# Recognition of a Helical Target Surface by a Small Designed Protein: A Case Study

The target is ER membrane protein complex subunit 2 from *Rotaria* sp. Silwood1, possibly a single domain of it.

Target sequence: MQSTIEKLREYCETDYRSLHEVIKLWTNVLSKCDLSILGDEKWSVLEQVFKSSLLCSNSYIARECLQQLNKYFSKTSPASITLNTMYFEFIGEFDKAKQIISTLLNDNETDDI

Starting binder, the first reference: MKREVREWVRRAYEIERSPEIDNLEKVLEESIETGDFSKFKKALAKALEKTKDPDVIKALIFAVYYLFRD

Co-folded model of the target and the binder:
């Protein structure tokens, strides 16, 4: 459990080419665990798995991770905006991806209300 | 953070050698030196609006992700 999290941190920091190992850790261990014990690190783990799933073309894991991330982050937060933009690009919705990301880069043209 | 942003912008440049992406790379290095990313964000927005290559769009979106990841 903790040693698995330490392995994931190591992959994130030292070898971003270990995408398949990240997916294996998710499938075999992390998806079966209550990640709430990690506190804020839970979200970093979900983000890492999400990014790896997109780069490995694993739509099932990508959607699972994004669903959890979307429940946590505010829709207007940079975290939510960037993660949803990555997913829209992944599924081929390029105009939607550009529209969403532009709200972040062009600063405050859109109010929440 | 800076390293990942640089890597993804470089990847975009290797795919599409457009004036917008060449400018983006220059502005990134200036922004790293000054610590002010305002010009870089504008250059990113322009590059994303102009490109139609899916692989370039992907690379630039990842660059934005790492820019805001802190």
């Amino acid at each position: 459990m903790q040693s698995t999290i330490e392995k994931l941190r190591e992959y994130c920091e030292t070898d971003y080419r270990s995408l398949h190992e990240v997916i294996k850790l998710w499938t075999n261990v992390l998806s079966k665990c209550d990640l709430s014990i990690l506190g804020d690190e839970k979200w970093s783990v979900l983000e890492q798995v999400f990014k790896s799933s997109l780069l490995c073309s694993n739509s099932y894991i990508a959607r699972e991770c994004l669903q959890q991330l979307n429940k946590y982050f505010s829709k207007t937060s940079p975290a939510s905006i960037t993660l949803n933009t990555m997913y829209f690009e992944f599924i081929g919705e390029f105009d939607k991806a550009k529209q969403i990301i532009s709200t972040l880069l062009n600063d405050n043209e859109t109010d929440d209300i | 953070m800076k390293r990942e942003v640089r890597e993804w912008v470089r990847r975009a440049y290797e795919i599409e050698r457009s004036p917008e992406i060449d400018n983006l790379e220059k502005v990134l290095e200036e922004s790293i030196e000054t610590g002010d990313f305002s010009k870089f964000k504008k250059a990113l927005a322009k590059a994303l609006e102009k490109t139609k290559d899916p692989d370039v769009i992907k690379a630039l979106i990842f660059a934005v992700y790492y820019l805001f990841r802190d």

Every structure and outcome described here was computed with a predictive model, not measured, and real binding may differ.

## 1. Phenylalanine 68 to tyrosine

Phe68 of the binder sat in helix 4, near the end of the chain, with its ring against Pro78 and Leu104 of the target. The substitution added a hydroxyl group to that ring.

Phenylalanine 68 to tyrosine was predicted to render the binder neither more nor less potent at binding the target, so the reference stayed as it was. Tyr68 kept both contacts, and its side chain gained a hydrogen bond to the backbone of Leu104. That bond probably added little beyond what the ring already supplied.

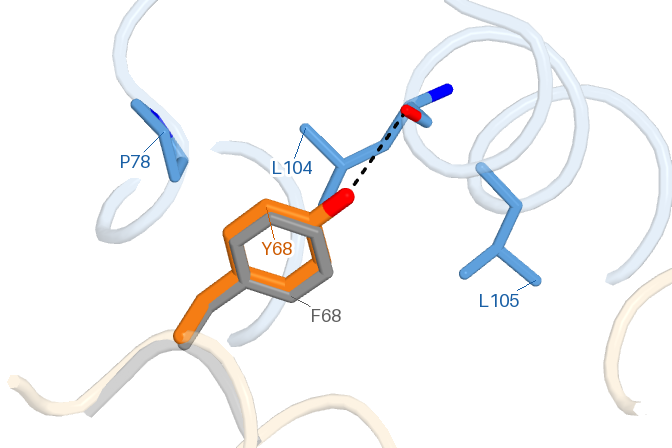
Phenylalanine 68 to tyrosine, with the old side chain in gray, the new one in orange and target residues Pro78, Leu104 and Leu105 in blue. Only one of the repeated predictions is pictured each time, with dashes for its possible hydrogen bonds; the discussion ignores those that don't recur across predictions.

## 2. Phenylalanine 62 to tryptophan

Phe62, also in helix 4, lay against Leu55 and Met86 of the target. Tryptophan kept the aromatic character of the side chain but enlarged it.

It was through phenylalanine 62 to tryptophan that the binder was modified, and its predicted affinity for the target rose. The substitution was carried forward into the reference. Trp62 held Leu55 and Met86 and also reached Lys51 and Leu54. The likely reason is its larger surface, which covered more of this mostly nonpolar patch.

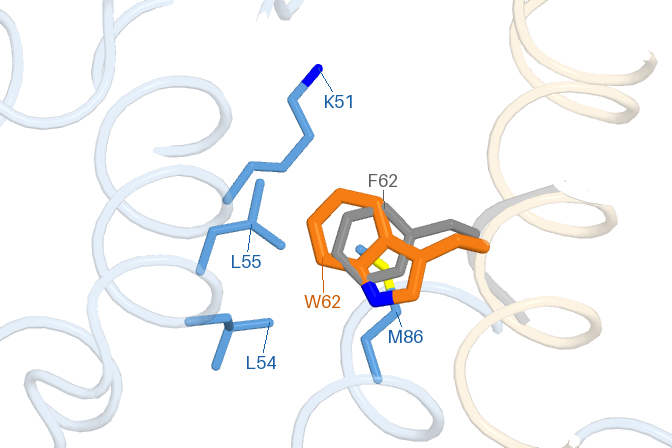
Phenylalanine 62 to tryptophan, beside target residues Lys51, Leu54, Leu55 and Met86.

## 3. Tyrosine 65 to leucine

In the reference, Tyr65 of helix 4 hydrogen-bonded to the target's Glu47 and Lys51 and lay against both, as well as Thr82, Leu83 and Met86. Leucine offered a smaller side chain with neither ring nor hydroxyl.

The binder with tyrosine 65 to leucine was predicted to be a far weaker hit than the reference, and the substitution was dropped. Leu65 touched only Lys51 and Met86, and the neighboring Trp62 lost its contact with Leu54. The loss of the broad aromatic surface probably mattered, though this trial could not separate it from the loss of the hydrogen bonds.

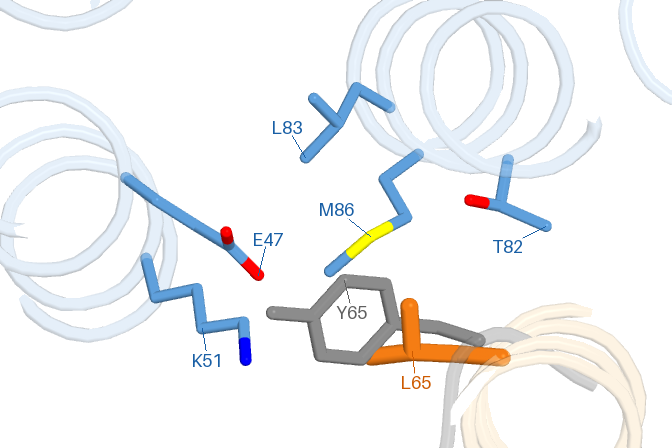
Tyrosine 65 to leucine, beside target residues Glu47, Lys51, Thr82, Leu83 and Met86.

## 4. Arginine 11 to glutamate, with glutamate 49 to proline

Arg11 in helix 1 made only a marginal contact with the target's Tyr16, and Glu49 in helix 3 an equally slight one with Lys98. The pair reversed one charge and removed another.

The double variant's predicted affinity for the target was maintained, and the reference was unchanged. Glu11 made no steady contact, Pro49 still grazed Lys98, and the backbone hydrogen bond from Leu48 to Lys98 disappeared. Both positions probably lay too far toward the edge of the interface to weigh heavily.

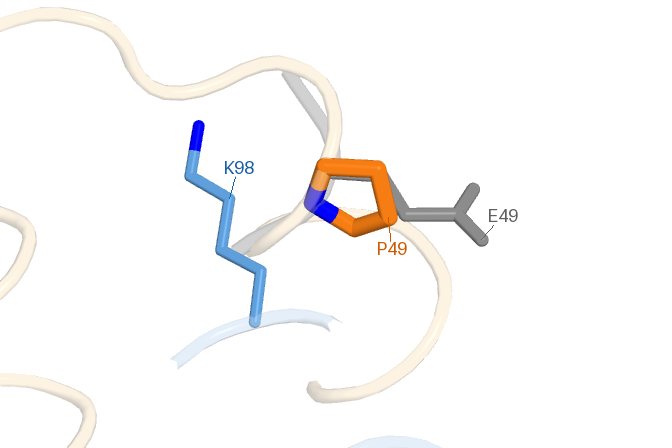
Glutamate 49 to proline, one of the two substitutions in this trial, beside target residue Lys98.

## 5. Isoleucine 57 to valine, with isoleucine 61 to lysine

Both isoleucines belonged to helix 4. Ile57 touched Phe94 and Lys98 of the target, while Ile61 touched Thr85, Met86 and Glu89. Valine trimmed the first side chain slightly; lysine gave the second a positive charge.

Of the two, the reference and the double variant, the better binder of the target was predicted to be the reference, by a large margin. The variant was not adopted. Its placement on the target was too uncertain for new contacts to be read. Putting a charge where a nonpolar side chain had been may have been the greater disturbance, but the two changes were not tested apart.

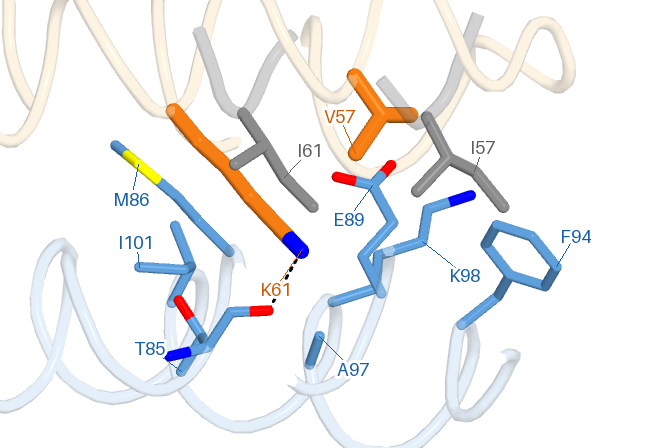
Isoleucine 57 to valine and isoleucine 61 to lysine, beside target residues Thr85, Met86, Glu89, Phe94, Ala97, Lys98 and Ile101.

## 6. Proline 54 to tyrosine

Pro54, in helix 4, rested against the target's Phe94. Tyrosine placed a large aromatic side chain there.

Proline 54 to tyrosine was predicted to render the binder neither more nor less potent at binding the target, and proline stayed in the reference. Tyr54 met the same single residue, Phe94. The added ring brought no further contact, which may be why it brought no gain.

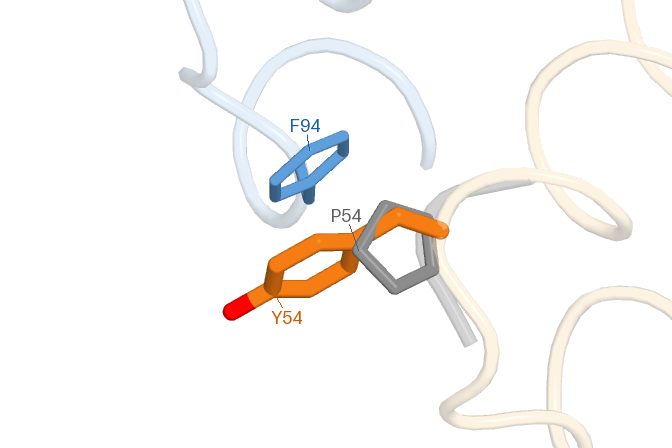
Proline 54 to tyrosine, beside target residue Phe94.

## 7. Isoleucine 61 to tyrosine, with tryptophan 62 to leucine

Ile61 touched the target's Thr85, Met86 and Glu89, and its neighbor Trp62 covered Lys51, Leu54, Leu55 and Met86. The pair enlarged the first side chain and shrank the second.

It was through this double substitution that the binder was modified, and its predicted affinity for the target fell steeply. Neither change was kept. Tyr61 added Ile101 to its earlier contacts, but Leu62 kept only Lys51 and Met86. The whole binder shifted: backbone hydrogen bonds from Leu48 and Thr51 to Lys98 were lost, as was Pro54's contact with Phe94, while Ile57, Lys58 and Val64 picked up new neighbors. A poorer fit of the two swapped sizes is a plausible cause, but neither can be singled out.

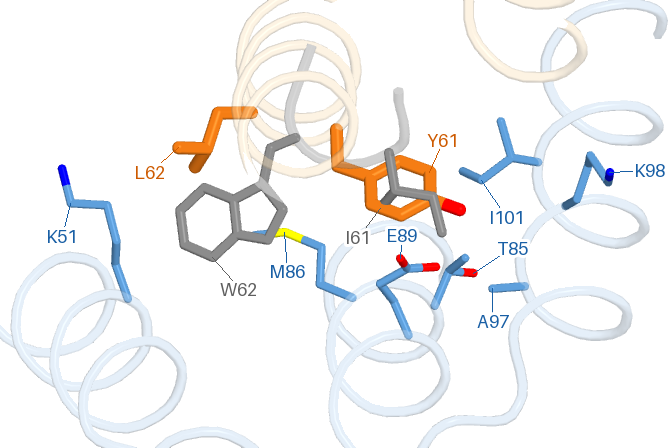
Isoleucine 61 to tyrosine and tryptophan 62 to leucine, beside target residues Lys51, Thr85, Met86, Glu89, Ala97, Lys98 and Ile101.

## 8. Proline 54 to lysine

The same proline, still against the target's Phe94, was now exchanged for a long, positively charged side chain.

The binder with proline 54 to lysine was predicted to be a comparable hit to the reference, which was left alone. Lys54 also kept to Phe94. The contact apparently made little demand on the kind of side chain supplying it.

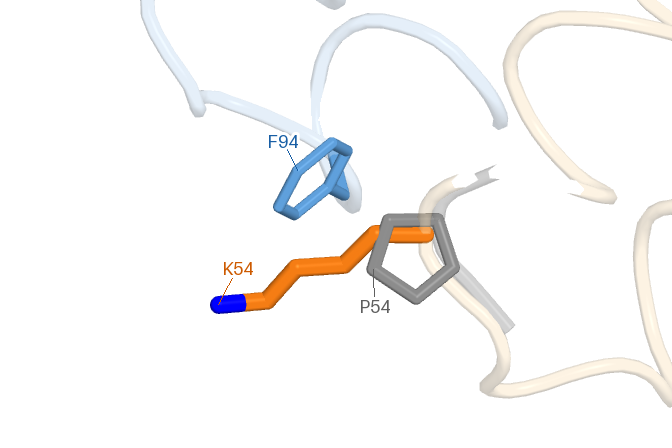
Proline 54 to lysine, beside target residue Phe94.

## 9. Threonine 51 to glutamine

Thr51 occupied the loop before helix 4, where its backbone hydrogen-bonded to the target's Lys98. Glutamine was longer but still polar and uncharged.

The threonine 51 to glutamine variant's predicted affinity for the target was maintained, with no change to the reference. Gln51 preserved the backbone bond, although the similar one from Leu48 was lost. Because residue 51 made its contact through the backbone, the identity of its side chain probably mattered little.

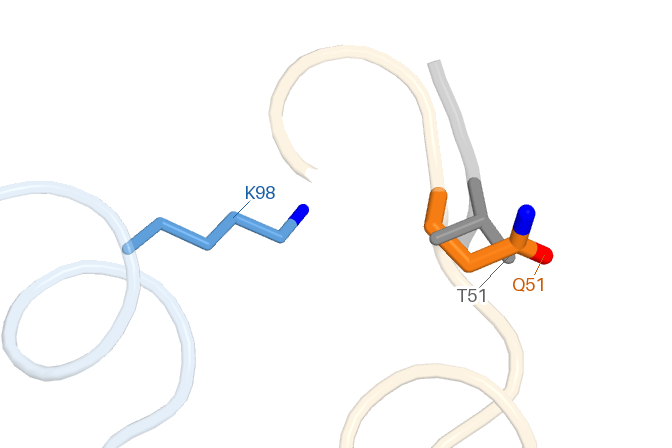
Threonine 51 to glutamine, beside target residue Lys98.

## 10. Lysine 41 to aspartate

Lys41 in helix 3 lay against the target's Leu105. Aspartate was shorter and reversed the charge.

Of the two, the reference and the lysine 41 to aspartate variant, neither was predicted to be the better binder of the target, and lysine was retained. Asp41 still touched Leu105. That residue is uncharged, which may explain its indifference to the sign of the charge beside it.

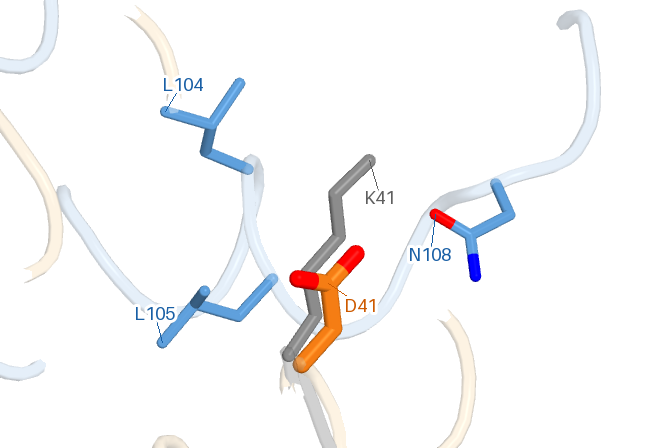
Lysine 41 to aspartate, beside target residues Leu104, Leu105 and Asn108.

## 11. Tyrosine 65 to lysine

Tyr65 again began with its hydrogen bonds to the target's Glu47 and Lys51 and its wider contacts with Thr82, Leu83 and Met86. Lysine replaced the ring with a flexible, positively charged chain.

Tyrosine 65 to lysine was predicted to render the binder far less potent at binding the target, and it was set aside. Lys65 touched only Thr82. The binder shifted, Ile61 lost Met86 and Glu89, and Trp62 lost Lys51, while Lys58 gained Phe94. The missing ring is the likeliest reason, and the new charge near the target's Lys51 may have added to the cost.

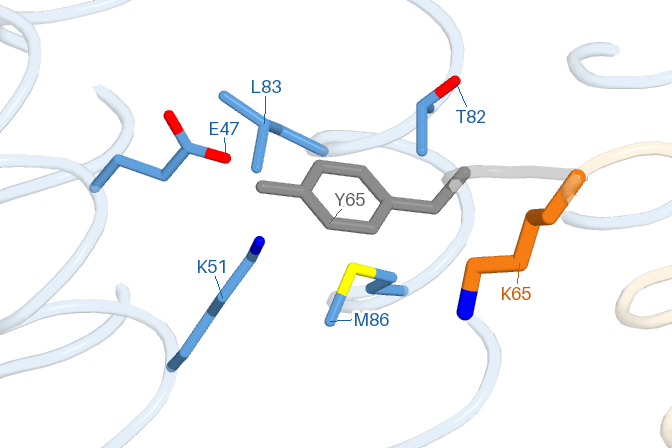
Tyrosine 65 to lysine, beside target residues Glu47, Lys51, Thr82, Leu83 and Met86.

## 12. Tyrosine 65 to phenylalanine

This substitution took only the hydroxyl from Tyr65, and with it the means of hydrogen bonding to the target's Glu47 and Lys51.

It was through tyrosine 65 to phenylalanine that the binder was modified, and its predicted affinity for the target held steady. Tyrosine remained in the reference. Phe65 lost both hydrogen bonds yet touched all five target residues as before. The aromatic ring, rather than the hydroxyl, therefore seems to do most of the work here.

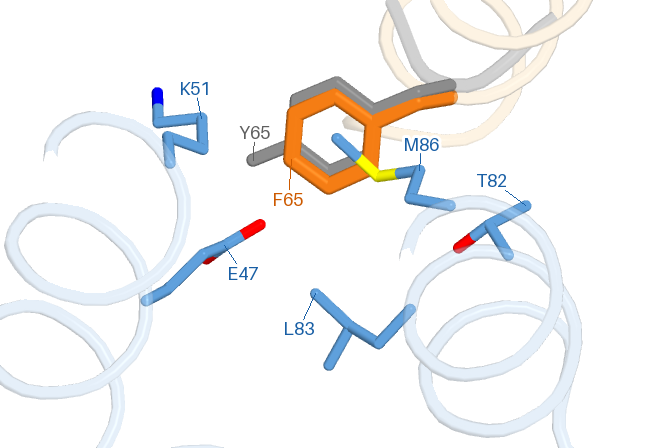
Tyrosine 65 to phenylalanine, beside target residues Glu47, Lys51, Thr82, Leu83 and Met86.

## 13. Lysine 58 to tyrosine, with tryptophan 62 to tyrosine

Lys58 in helix 4 lay against the target's Glu89, and Trp62 against Lys51, Leu54, Leu55 and Met86. Both became tyrosine.

The binder with this pair was predicted to be a weaker hit than the reference, and neither change was adopted. Tyr58 still touched Glu89, but Tyr62 kept only Met86. The reduced coverage at position 62 is a reasonable explanation, although the loss of the positive charge at 58 cannot be excluded.

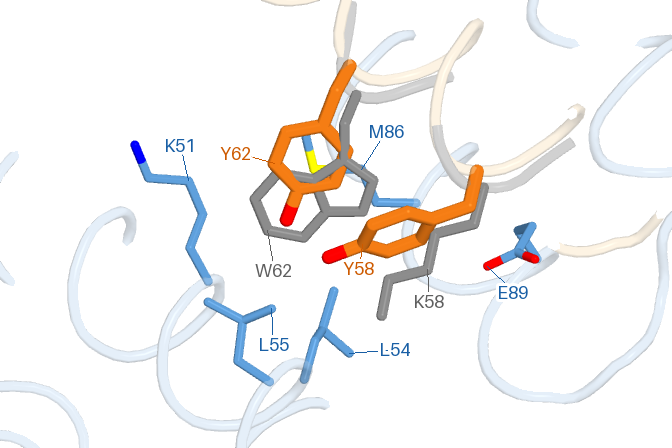
Lysine 58 to tyrosine and tryptophan 62 to tyrosine, beside target residues Lys51, Leu54, Leu55, Met86 and Glu89.

## 14. Tyrosine 65 to glutamate, with phenylalanine 68 to glycine

Tyr65 held its place among Glu47, Lys51, Thr82, Leu83 and Met86 of the target, and Phe68 lay against Pro78 and Leu104. One ring gave way to a negative charge, the other to no side chain at all.

The double variant's predicted affinity for the target decreased, and the reference stood. Glu65 formed a salt bridge with Lys51 but sat close to the like-charged Glu47, and Gly68 made no steady contact. The loss of two aromatic surfaces probably outweighed the salt bridge; their separate shares are unknown.

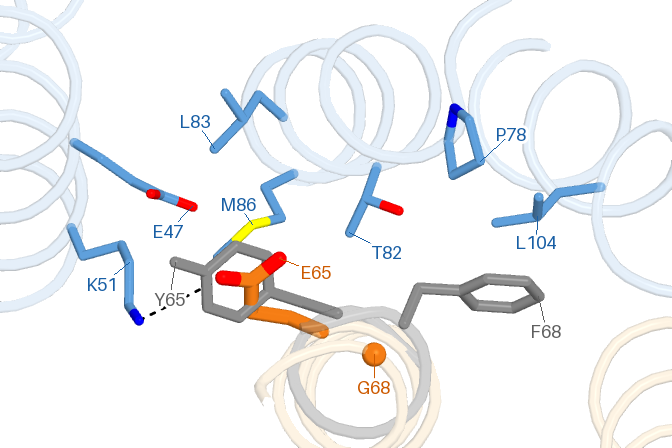
Tyrosine 65 to glutamate and phenylalanine 68 to glycine, beside target residues Glu47, Lys51, Pro78, Thr82, Leu83, Met86 and Leu104.

## 15. Alanine 45 to glutamate

Ala45, a small residue in helix 3, touched the target's Leu105. Glutamate was longer and negatively charged.

Of the two, the reference and the alanine 45 to glutamate variant, neither was predicted to be the better binder of the target, and alanine was kept. Glu45 held Leu105, reached Asn106 and hydrogen-bonded to Ser102. The contacts alone do not explain why these additions brought no gain.

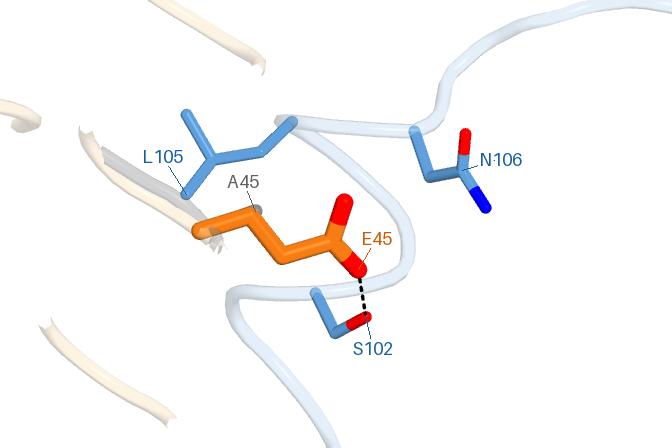
Alanine 45 to glutamate, beside target residues Ser102, Leu105 and Asn106.

## 16. Leucine 48 to isoleucine, with glutamate 49 to tyrosine

Leu48 in helix 3 offered a backbone hydrogen bond to the target's Lys98, which Glu49 beside it only grazed. The first change altered the shape of a nonpolar side chain; the second brought in an aromatic one.

The pair was predicted to render the binder neither more nor less potent at binding the target, and the reference was not altered. Ile48 kept the backbone bond and added contacts with Lys98 and Ile101, while Tyr49 stayed at the margin. The extra contacts were probably too minor to register.

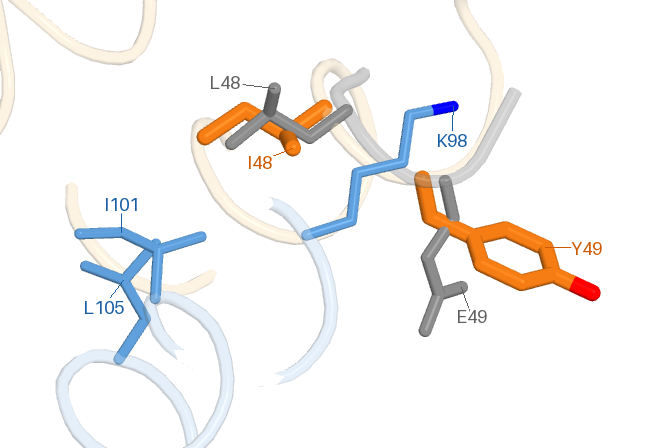
Leucine 48 to isoleucine and glutamate 49 to tyrosine, beside target residues Lys98, Ile101 and Leu105.

## 17. Glutamate 4 to methionine, with phenylalanine 68 to tyrosine

Glu4 in helix 1 had no steady contact with the target, while Phe68 lay against Pro78 and Leu104. Methionine removed a negative charge; tyrosine again added a hydroxyl.

It was through this double substitution that the binder was modified, and its predicted affinity for the target rose. Both changes were carried forward. Met4 now touched the target's Asp15, and Tyr68 kept its two contacts and hydrogen-bonded to the backbone of Leu104. Removing an acidic side chain near acidic Asp15 may have helped, but methionine 4 was not tested alone.

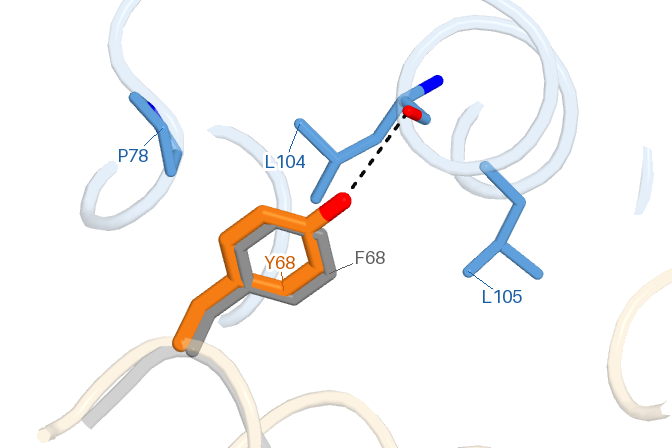
Phenylalanine 68 to tyrosine, one of the two substitutions in this trial, beside target residues Pro78, Leu104 and Leu105.

## The final design

The last reference was the best design overall, predicted to bind better than the starting one. It carried methionine 4, tryptophan 62 and tyrosine 68.

Final binder: MKRMVREWVRRAYEIERSPEIDNLEKVLEESIETGDFSKFKKALAKALEKTKDPDVIKALIWAVYYLYRD

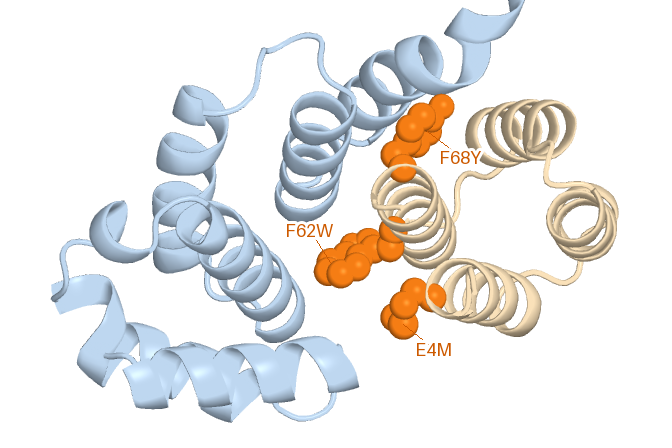
The whole final complex, with the target in pale blue, the binder in pale orange and the side chains that differ from the start as orange spheres.

## What this target wants from a binder

The predictions favor a binder whose helix 4 carries the interface. Position 65 needs an aromatic ring among Glu47, Lys51, Thr82, Leu83 and Met86 of the target: tyrosine and phenylalanine served equally, while leucine and lysine were very costly. Position 62 favors a broad aromatic side chain, with tryptophan ahead of phenylalanine; leucine and tyrosine appeared there only in weaker pairs. Position 68 accepts phenylalanine or tyrosine against Pro78 and Leu104, and glycine is best avoided, though it too was tried only in a pair.

Isoleucine at 57 and 61 is the safer choice, since the pairs that altered these positions did badly, but the blame cannot be divided. Methionine at 4, near Asp15, is promising rather than proven, because it arrived together with tyrosine 68.

Elsewhere the predictions were tolerant. Positions 41, 45, 51 and 54 took changes of size, charge or polarity with little effect, and so did 48 and 49 in the pairs tried. The broader lesson is to protect the aromatic surface of helix 4 first, and not to expect an added hydrogen bond or salt bridge to make up for its loss.